# Editing a minibinder against a Bacillus cereus group glutaredoxin domain

A histidine sat on a loop just ahead of the paired cysteines of the target, a glutaredoxin domain-containing protein from the Bacillus cereus group. A 66-residue helical minibinder was modelled over this histidine and the neighbouring helices. Nothing here was measured experimentally: all structures and binding effects were computational predictions.

Target sequence: MKEIILYGHDRCPYCVNAKDWLGKNSIPFMMKDTTIKENYDEYVEYKEQGVPLLIVKDLENNTEAKILGFSPDAYAKKLGK

Starting binder sequence: SENLSDDEIMEIVEDLVEIIERLIKEDGKEEEDEDEVIAKYFKILSGNDPRMDRAFKRVLRRRRAQ

Predicted structure:
């Protein structure tokens, strides 16, 4: 089972593109709007800069992957599309 | 994103700067509202888009000129 989180906001065109790609590929995900204080603070702890940031948590193996920026090829490879 | 005009990009960045000013205030750093502090938050919230980076500098310049 994988938990998928997208950090970003709708004022970033790359974030809009990432949301659209995930929706078109029927990938359930949690959107965390980084313009909201609580989500911004969560994002900062990943020690990345820039949005979007895709977090893919493998709950069975207790591992996680980070993909900074939107790349359809990187998203497809990680998510098995 | 390729279809955004220069004016639309400026409006997006102006909106982001206002959001950043709110986040700075919520962090208790409203007295540190200098360009360097705003730029730090912008790097975190930016999509790494060169058009937005250029617009960001113009927005800050315009705000200081007023």

The binder's first helix ran past target His9, Arg11, Thr35 and Lys37. Its second helix lay against target Tyr40 and Tyr43, and its backbone there paired with target Gly50 and Val51. Each design was made from, and compared with, the working design, meaning the best binder so far.

## Design 1

The edit p.Leu16Gln replaced a first-helix leucine that rested on target His9. It was predicted to impair binding severely, and no reliable bound arrangement emerged. A polar amide was probably a poor substitute for a hydrocarbon against the histidine ring.

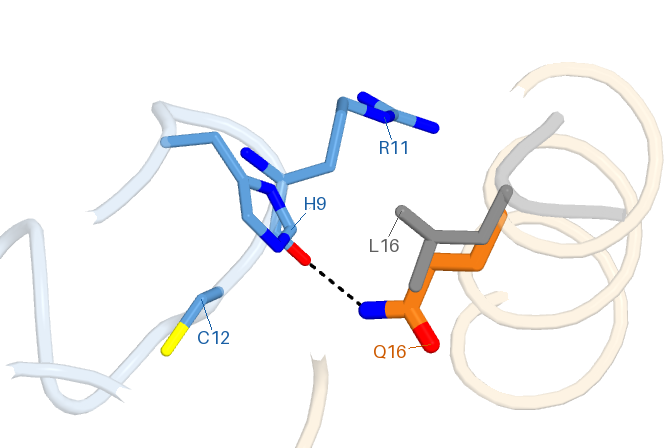
The edit p.Leu16Gln near target His9, Arg11 and Cys12, with the old side chain gray, the new one orange and target residues blue. These views use one predicted model apiece and draw its polar contacts as dashes; only those that persist from model to model count as bonds in the text.

## Design 2

Here p.Leu4Glu, p.Ile44Ala and p.Met52Leu came together. Binder Ile44, in the second helix, lay against target Tyr40 and Tyr43 and paired with the target's Gly50 backbone. Binder Leu4 and Met52 grazed target Pro13, and Met52 also brushed target Arg11. The design was predicted to bind worse. Ala44 still met both tyrosines, Tyr43 now through a backbone hydrogen bond, but it and binder Lys43 lost their bonds to target Gly50. The smaller side chain may have let this segment shift, though its effect was not isolated.

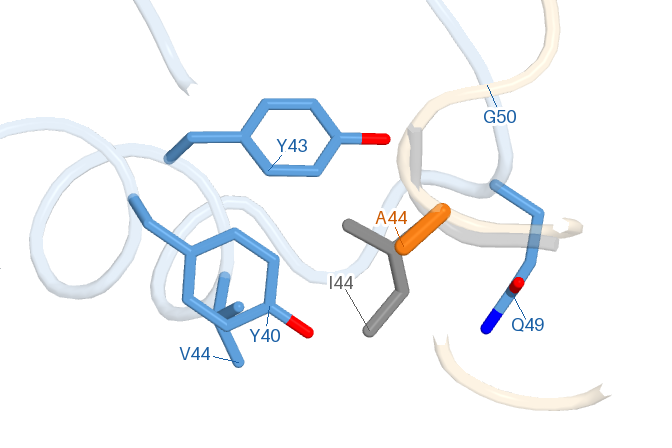
The edit p.Ile44Ala among target Tyr40, Tyr43, Val44 and Gly50.

## Design 3

The edit p.Lys43Tyr changed a second-helix residue whose backbone hydrogen-bonded to target Gly50. It was predicted to be deleterious. The backbone bond survived, so the contacts did not explain the loss.

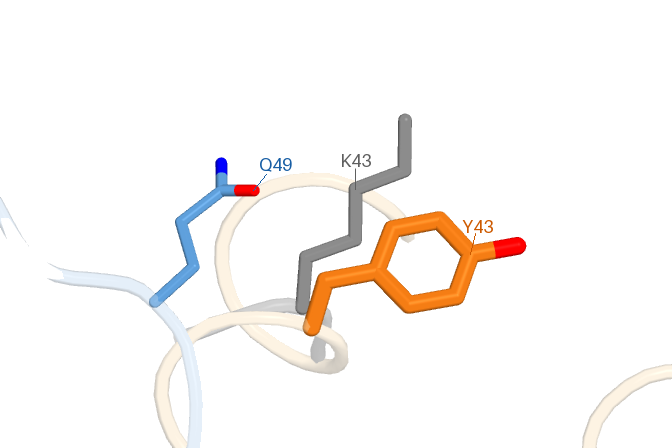
The edit p.Lys43Tyr beside target Gln49.

## Design 4

This design combined p.Ser1Gly, p.Tyr41Trp and p.Leu45Met. Binder Ser1 touched target Pro13, and binder Tyr41 touched target Tyr40. Binder Leu45, ending the second helix, nestled among target His9, Thr34 and Tyr40, its backbone bonded to the histidine. Binding was predicted to be far worse, with no dependable placement of the binder. Reshaping both neighbours of target Tyr40 may have spoiled the fit.

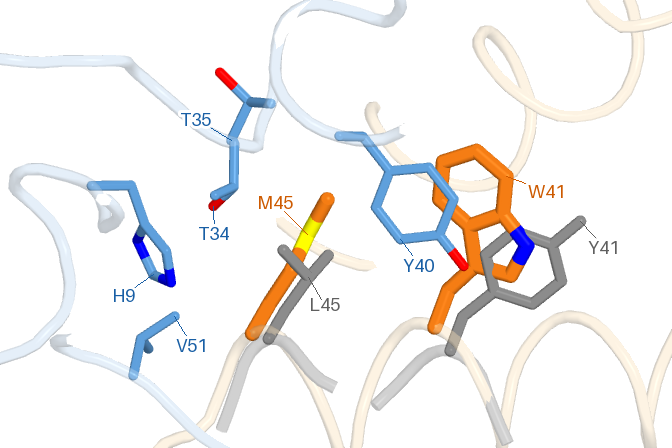
The edits p.Leu45Met and p.Tyr41Trp with target His9, Thr34 and Tyr40.

## Design 5

The edits were p.Glu26Leu, p.Tyr41Lys, p.Leu45Asn and p.Asp49Asn. Binder Glu26 leaned on target Lys37, binder Tyr41 and Leu45 both met target Tyr40, and binder Asp49 skimmed target Tyr14. Together they were predicted to impair binding greatly. The bound geometry was uncertain, plausibly because polar groups had replaced hydrophobic packing at binder positions 41 and 45.

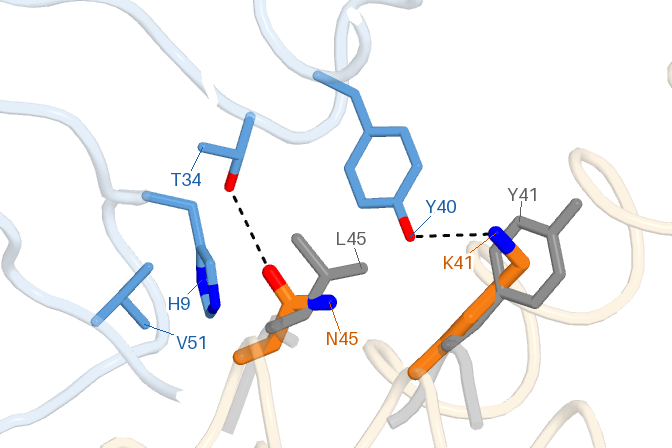
The edits p.Leu45Asn and p.Tyr41Lys with target His9, Thr34, Tyr40 and Val51.

## Design 6

With p.Ile44Pro, proline replaced the isoleucine that contacted target Tyr40, Tyr43 and Gly50. The edit was predicted to be roughly neutral and was not kept. Lacking an amide hydrogen, proline lost the bond to target Gly50, but it retained both tyrosines and reached target Val44, which perhaps compensated.

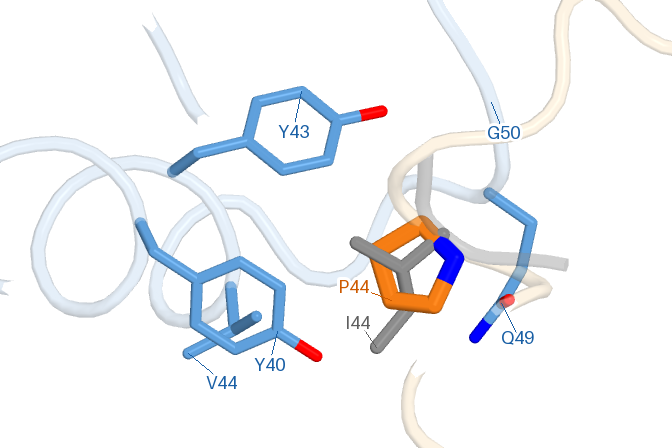
The edit p.Ile44Pro among target Tyr40, Tyr43, Val44 and Gly50.

## Design 7

With p.Ile44Lys, a long, charged side chain replaced the same isoleucine beside target Tyr40 and Tyr43. This was predicted to improve binding, and the variant became the working design. Lys44 lay along target Tyr43, Val44 and Gln49, kept the Gly50 pairing, and added hydrogen bonds to target Tyr43 and the Glu48 backbone. Its methylenes probably supplied packing while its amine reached a backbone carbonyl.

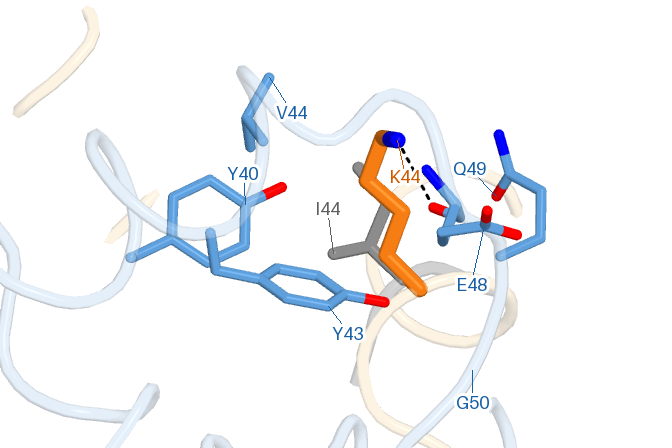
The edit p.Ile44Lys with target Tyr43, Val44, Glu48, Gln49 and Gly50.

## Design 8

Next came p.Ser1Val, p.Leu45Met, p.Gly47Val and p.Asn48Ile. Binder Leu45 sat among target His9, Thr34 and Tyr40. The others were loop residues with glancing contacts: Ser1 to target Pro13, Gly47 to target Cys12, Tyr14 and Val51, and Asn48 to target Gln49 and Gly50. The set was predicted to be strongly deleterious. Yet Met45 kept leucine's partners and added target Thr35, and both valines met target Tyr14. The contacts offered no clear explanation.

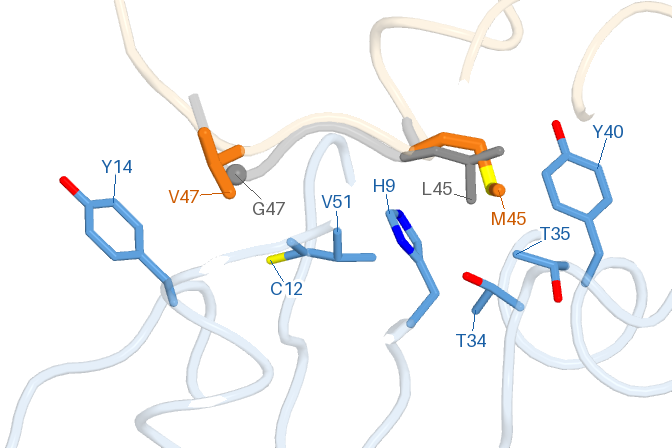
The edits p.Leu45Met and p.Gly47Val with target His9, Tyr14, Thr34, Thr35 and Tyr40.

## Design 9

The first helix received p.Ile12Val, p.Asp15Glu, p.Leu16Ile and p.Leu23Ala. Binder Ile12 touched target Arg11, with which binder Asp15 formed a salt bridge. Binder Leu16 met target His9, and binder Leu23 met target Lys37 and Tyr40. The design was predicted to bind much worse and could not be placed reliably. Trimming or reshaping several hydrophobic side chains probably degraded this helix face.

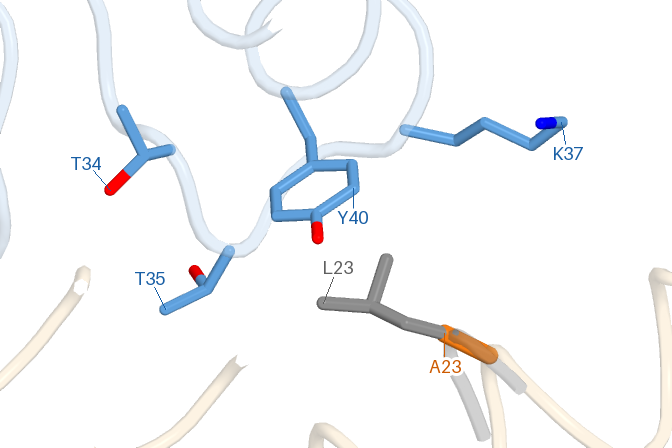
The edit p.Leu23Ala, laid onto the earlier design's pose, near target Thr34, Thr35, Lys37 and Tyr40.

## Design 10

This design carried p.Ile12Leu, p.Glu34Ser and p.Val37Ala. Binder Ile12 rested on target Arg11, while binder Glu34, in a loop, and Val37, in the second helix, had no lasting target contact. The combination was predicted to be beneficial, and all three edits entered the working design. Leu12 spanned target Arg11 and Pro13, while binder Leu4 and Asp49 settled against target Pro13 and Tyr14, respectively. Leucine's different branching may have suited this surface, although the other edits could have contributed.

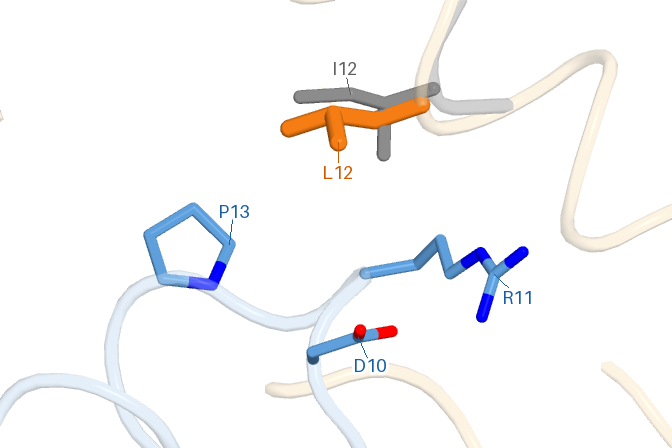
The edit p.Ile12Leu beside target Asp10, Arg11 and Pro13.

## Design 11

The edits p.Leu23Thr, p.Asp49Ile and p.Met52Trp altered residues lying, respectively, against target Lys37 and Tyr40, against Tyr14, and against Pro13. They were predicted to impair binding sharply, leaving no trustworthy complex. A shorter, polar threonine in the first helix or a bulky tryptophan in the third could have disturbed packing, but the effects were inseparable.

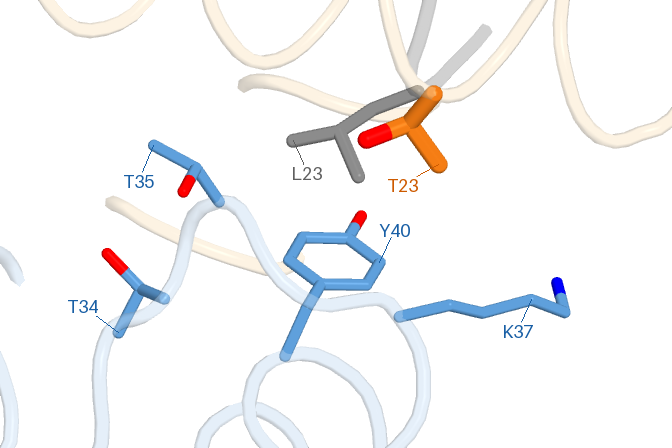
The edit p.Leu23Thr near target Thr34, Thr35, Lys37 and Tyr40.

## Design 12

Here p.Leu16Ala, p.Tyr41Lys and p.Lys44Arg were combined. Binder Leu16 touched target His9, binder Tyr41 touched target Tyr40, and binder Lys44 bonded to target Tyr43 and Gly50. The variant was predicted to bind worse. Lys41 and Arg44 kept those partners, but Ala16 left the histidine and only grazed target Arg11, and binder Lys43 lost its bond to target Gly50. Either loss might have mattered.

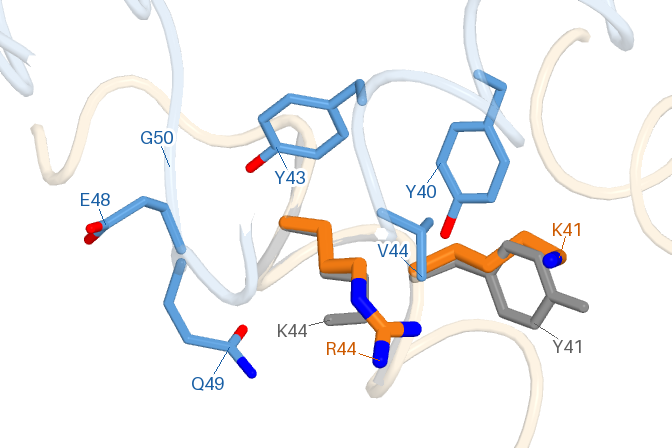
The edits p.Lys44Arg and p.Tyr41Lys with target Tyr40, Tyr43, Val44 and Gly50.

## Design 13

The edit p.Glu11Lys reversed the charge of a first-helix residue with no persistent target contact. Predicted binding was essentially unchanged, and the edit was dropped. The lysine found no steady partner either, which probably explained the indifference.

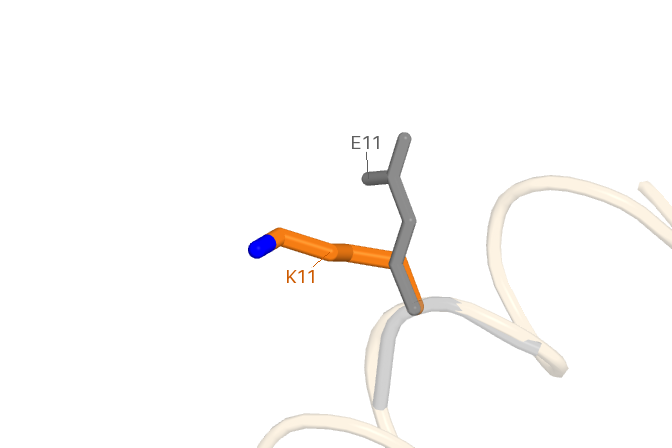
The edit p.Glu11Lys, with no target residue close enough to draw.

## Design 14

The edit p.Asp15Asn removed the binder's charge from the salt bridge with target Arg11. It was predicted to be about neutral, so the working design kept aspartate. Asn15 still lay against the arginine and hydrogen-bonded to it, suggesting that an uncharged polar partner sufficed.

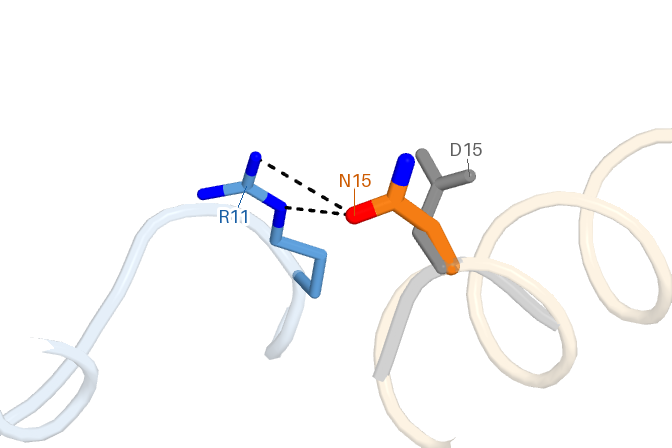
The edit p.Asp15Asn beside target Arg11.

## Design 15

With p.Leu16Tyr, an aromatic ring replaced the leucine on target His9. The design was predicted to bind far worse. Tyr16 touched target His9 and Arg11 and bonded to the arginine's backbone, but binder Leu4 and Asp49 lost their packing against target Pro13 and Tyr14. The larger, more polar side chain may have displaced the binder.

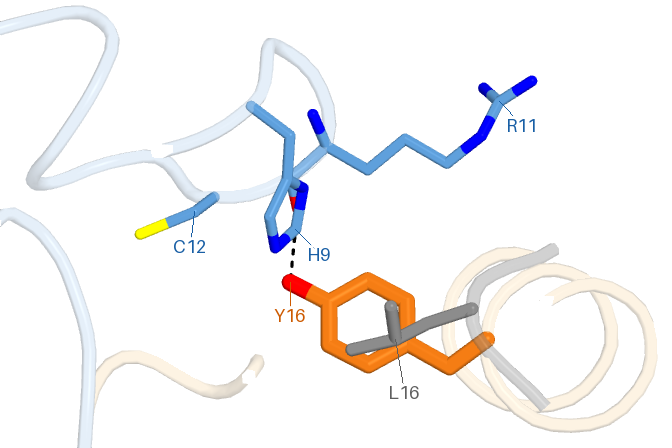
The edit p.Leu16Tyr near target His9, Arg11 and Cys12.

## Design 16

The edits p.Glu21Lys, p.Lys25Arg, p.Phe42Trp and p.Lys57Glu were spread over all three helices, at positions without stable target contacts. They were predicted to improve binding and were kept. None of the new side chains engaged the target steadily. However, binder Leu23 traded target Tyr40 for Thr35, binder Asp27 added packing against target Lys37, and binder Lys44 regained its bond to target Glu48, while binder Leu4 loosened from target Pro13. The benefit was presumably indirect and could not be assigned to one edit.

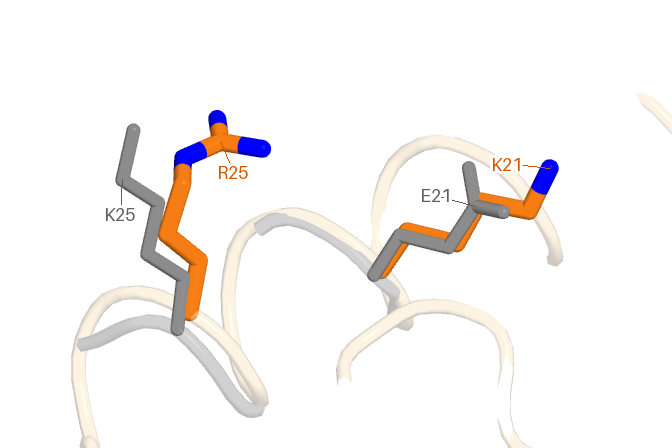
The edits p.Glu21Lys and p.Lys25Arg, with no target residue close enough to draw.

## What the predictions favored

Design 16 was the best overall, with a confidently modelled interface, and was predicted to bind far better than the start. It combined the edits of designs 7, 10 and 16.

Final binder sequence: SENLSDDEIMELVEDLVEIIKRLIREDGKEEEDSDEAIAKYWKKLSGNDPRMDRAFERVLRRRRAQ

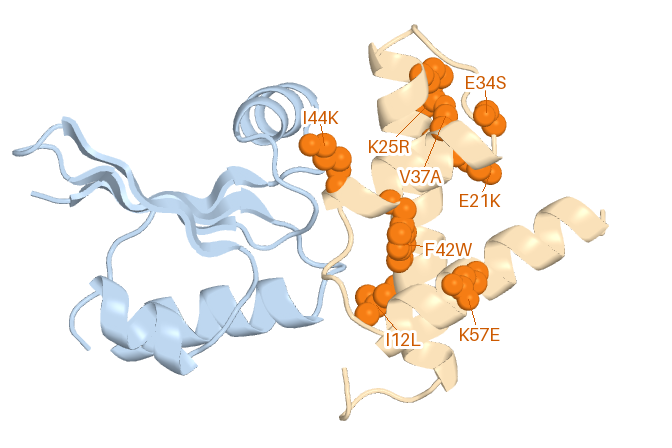
The whole final complex, with the target pale blue, the binder pale orange and side chains differing from the start as orange spheres.

The predictions favored medium-sized aliphatic side chains along the binder's first helix: Leu12 on target Arg11 and Pro13, Leu16 on target His9, and Leu23 on target Thr35 and Lys37, with the untested Ile19 between them. Evidence was clearest for Leu16, where glutamine and tyrosine were each predicted to be strongly deleterious. Around this face, binder Asp27 paired with target Lys37, and binder position 15 accepted aspartate or asparagine.

On the second helix, the predictions favored Lys44 stretching along target Tyr43 to the Glu48 backbone, and Leu45 among target His9, Thr34 and Tyr40. Binder Tyr41 also covered that tyrosine, while the nearby backbone paired with target Gly50 and Val51. Every design replacing binder Leu23, Tyr41 or Leu45 was predicted to bind worse, though always with other edits present. The predictions therefore argued against making the interface leucines at 16, 23 and 45 smaller, polar or differently shaped, against tyrosine at binder position 43, and against treating extra contacts as proof of a better fit.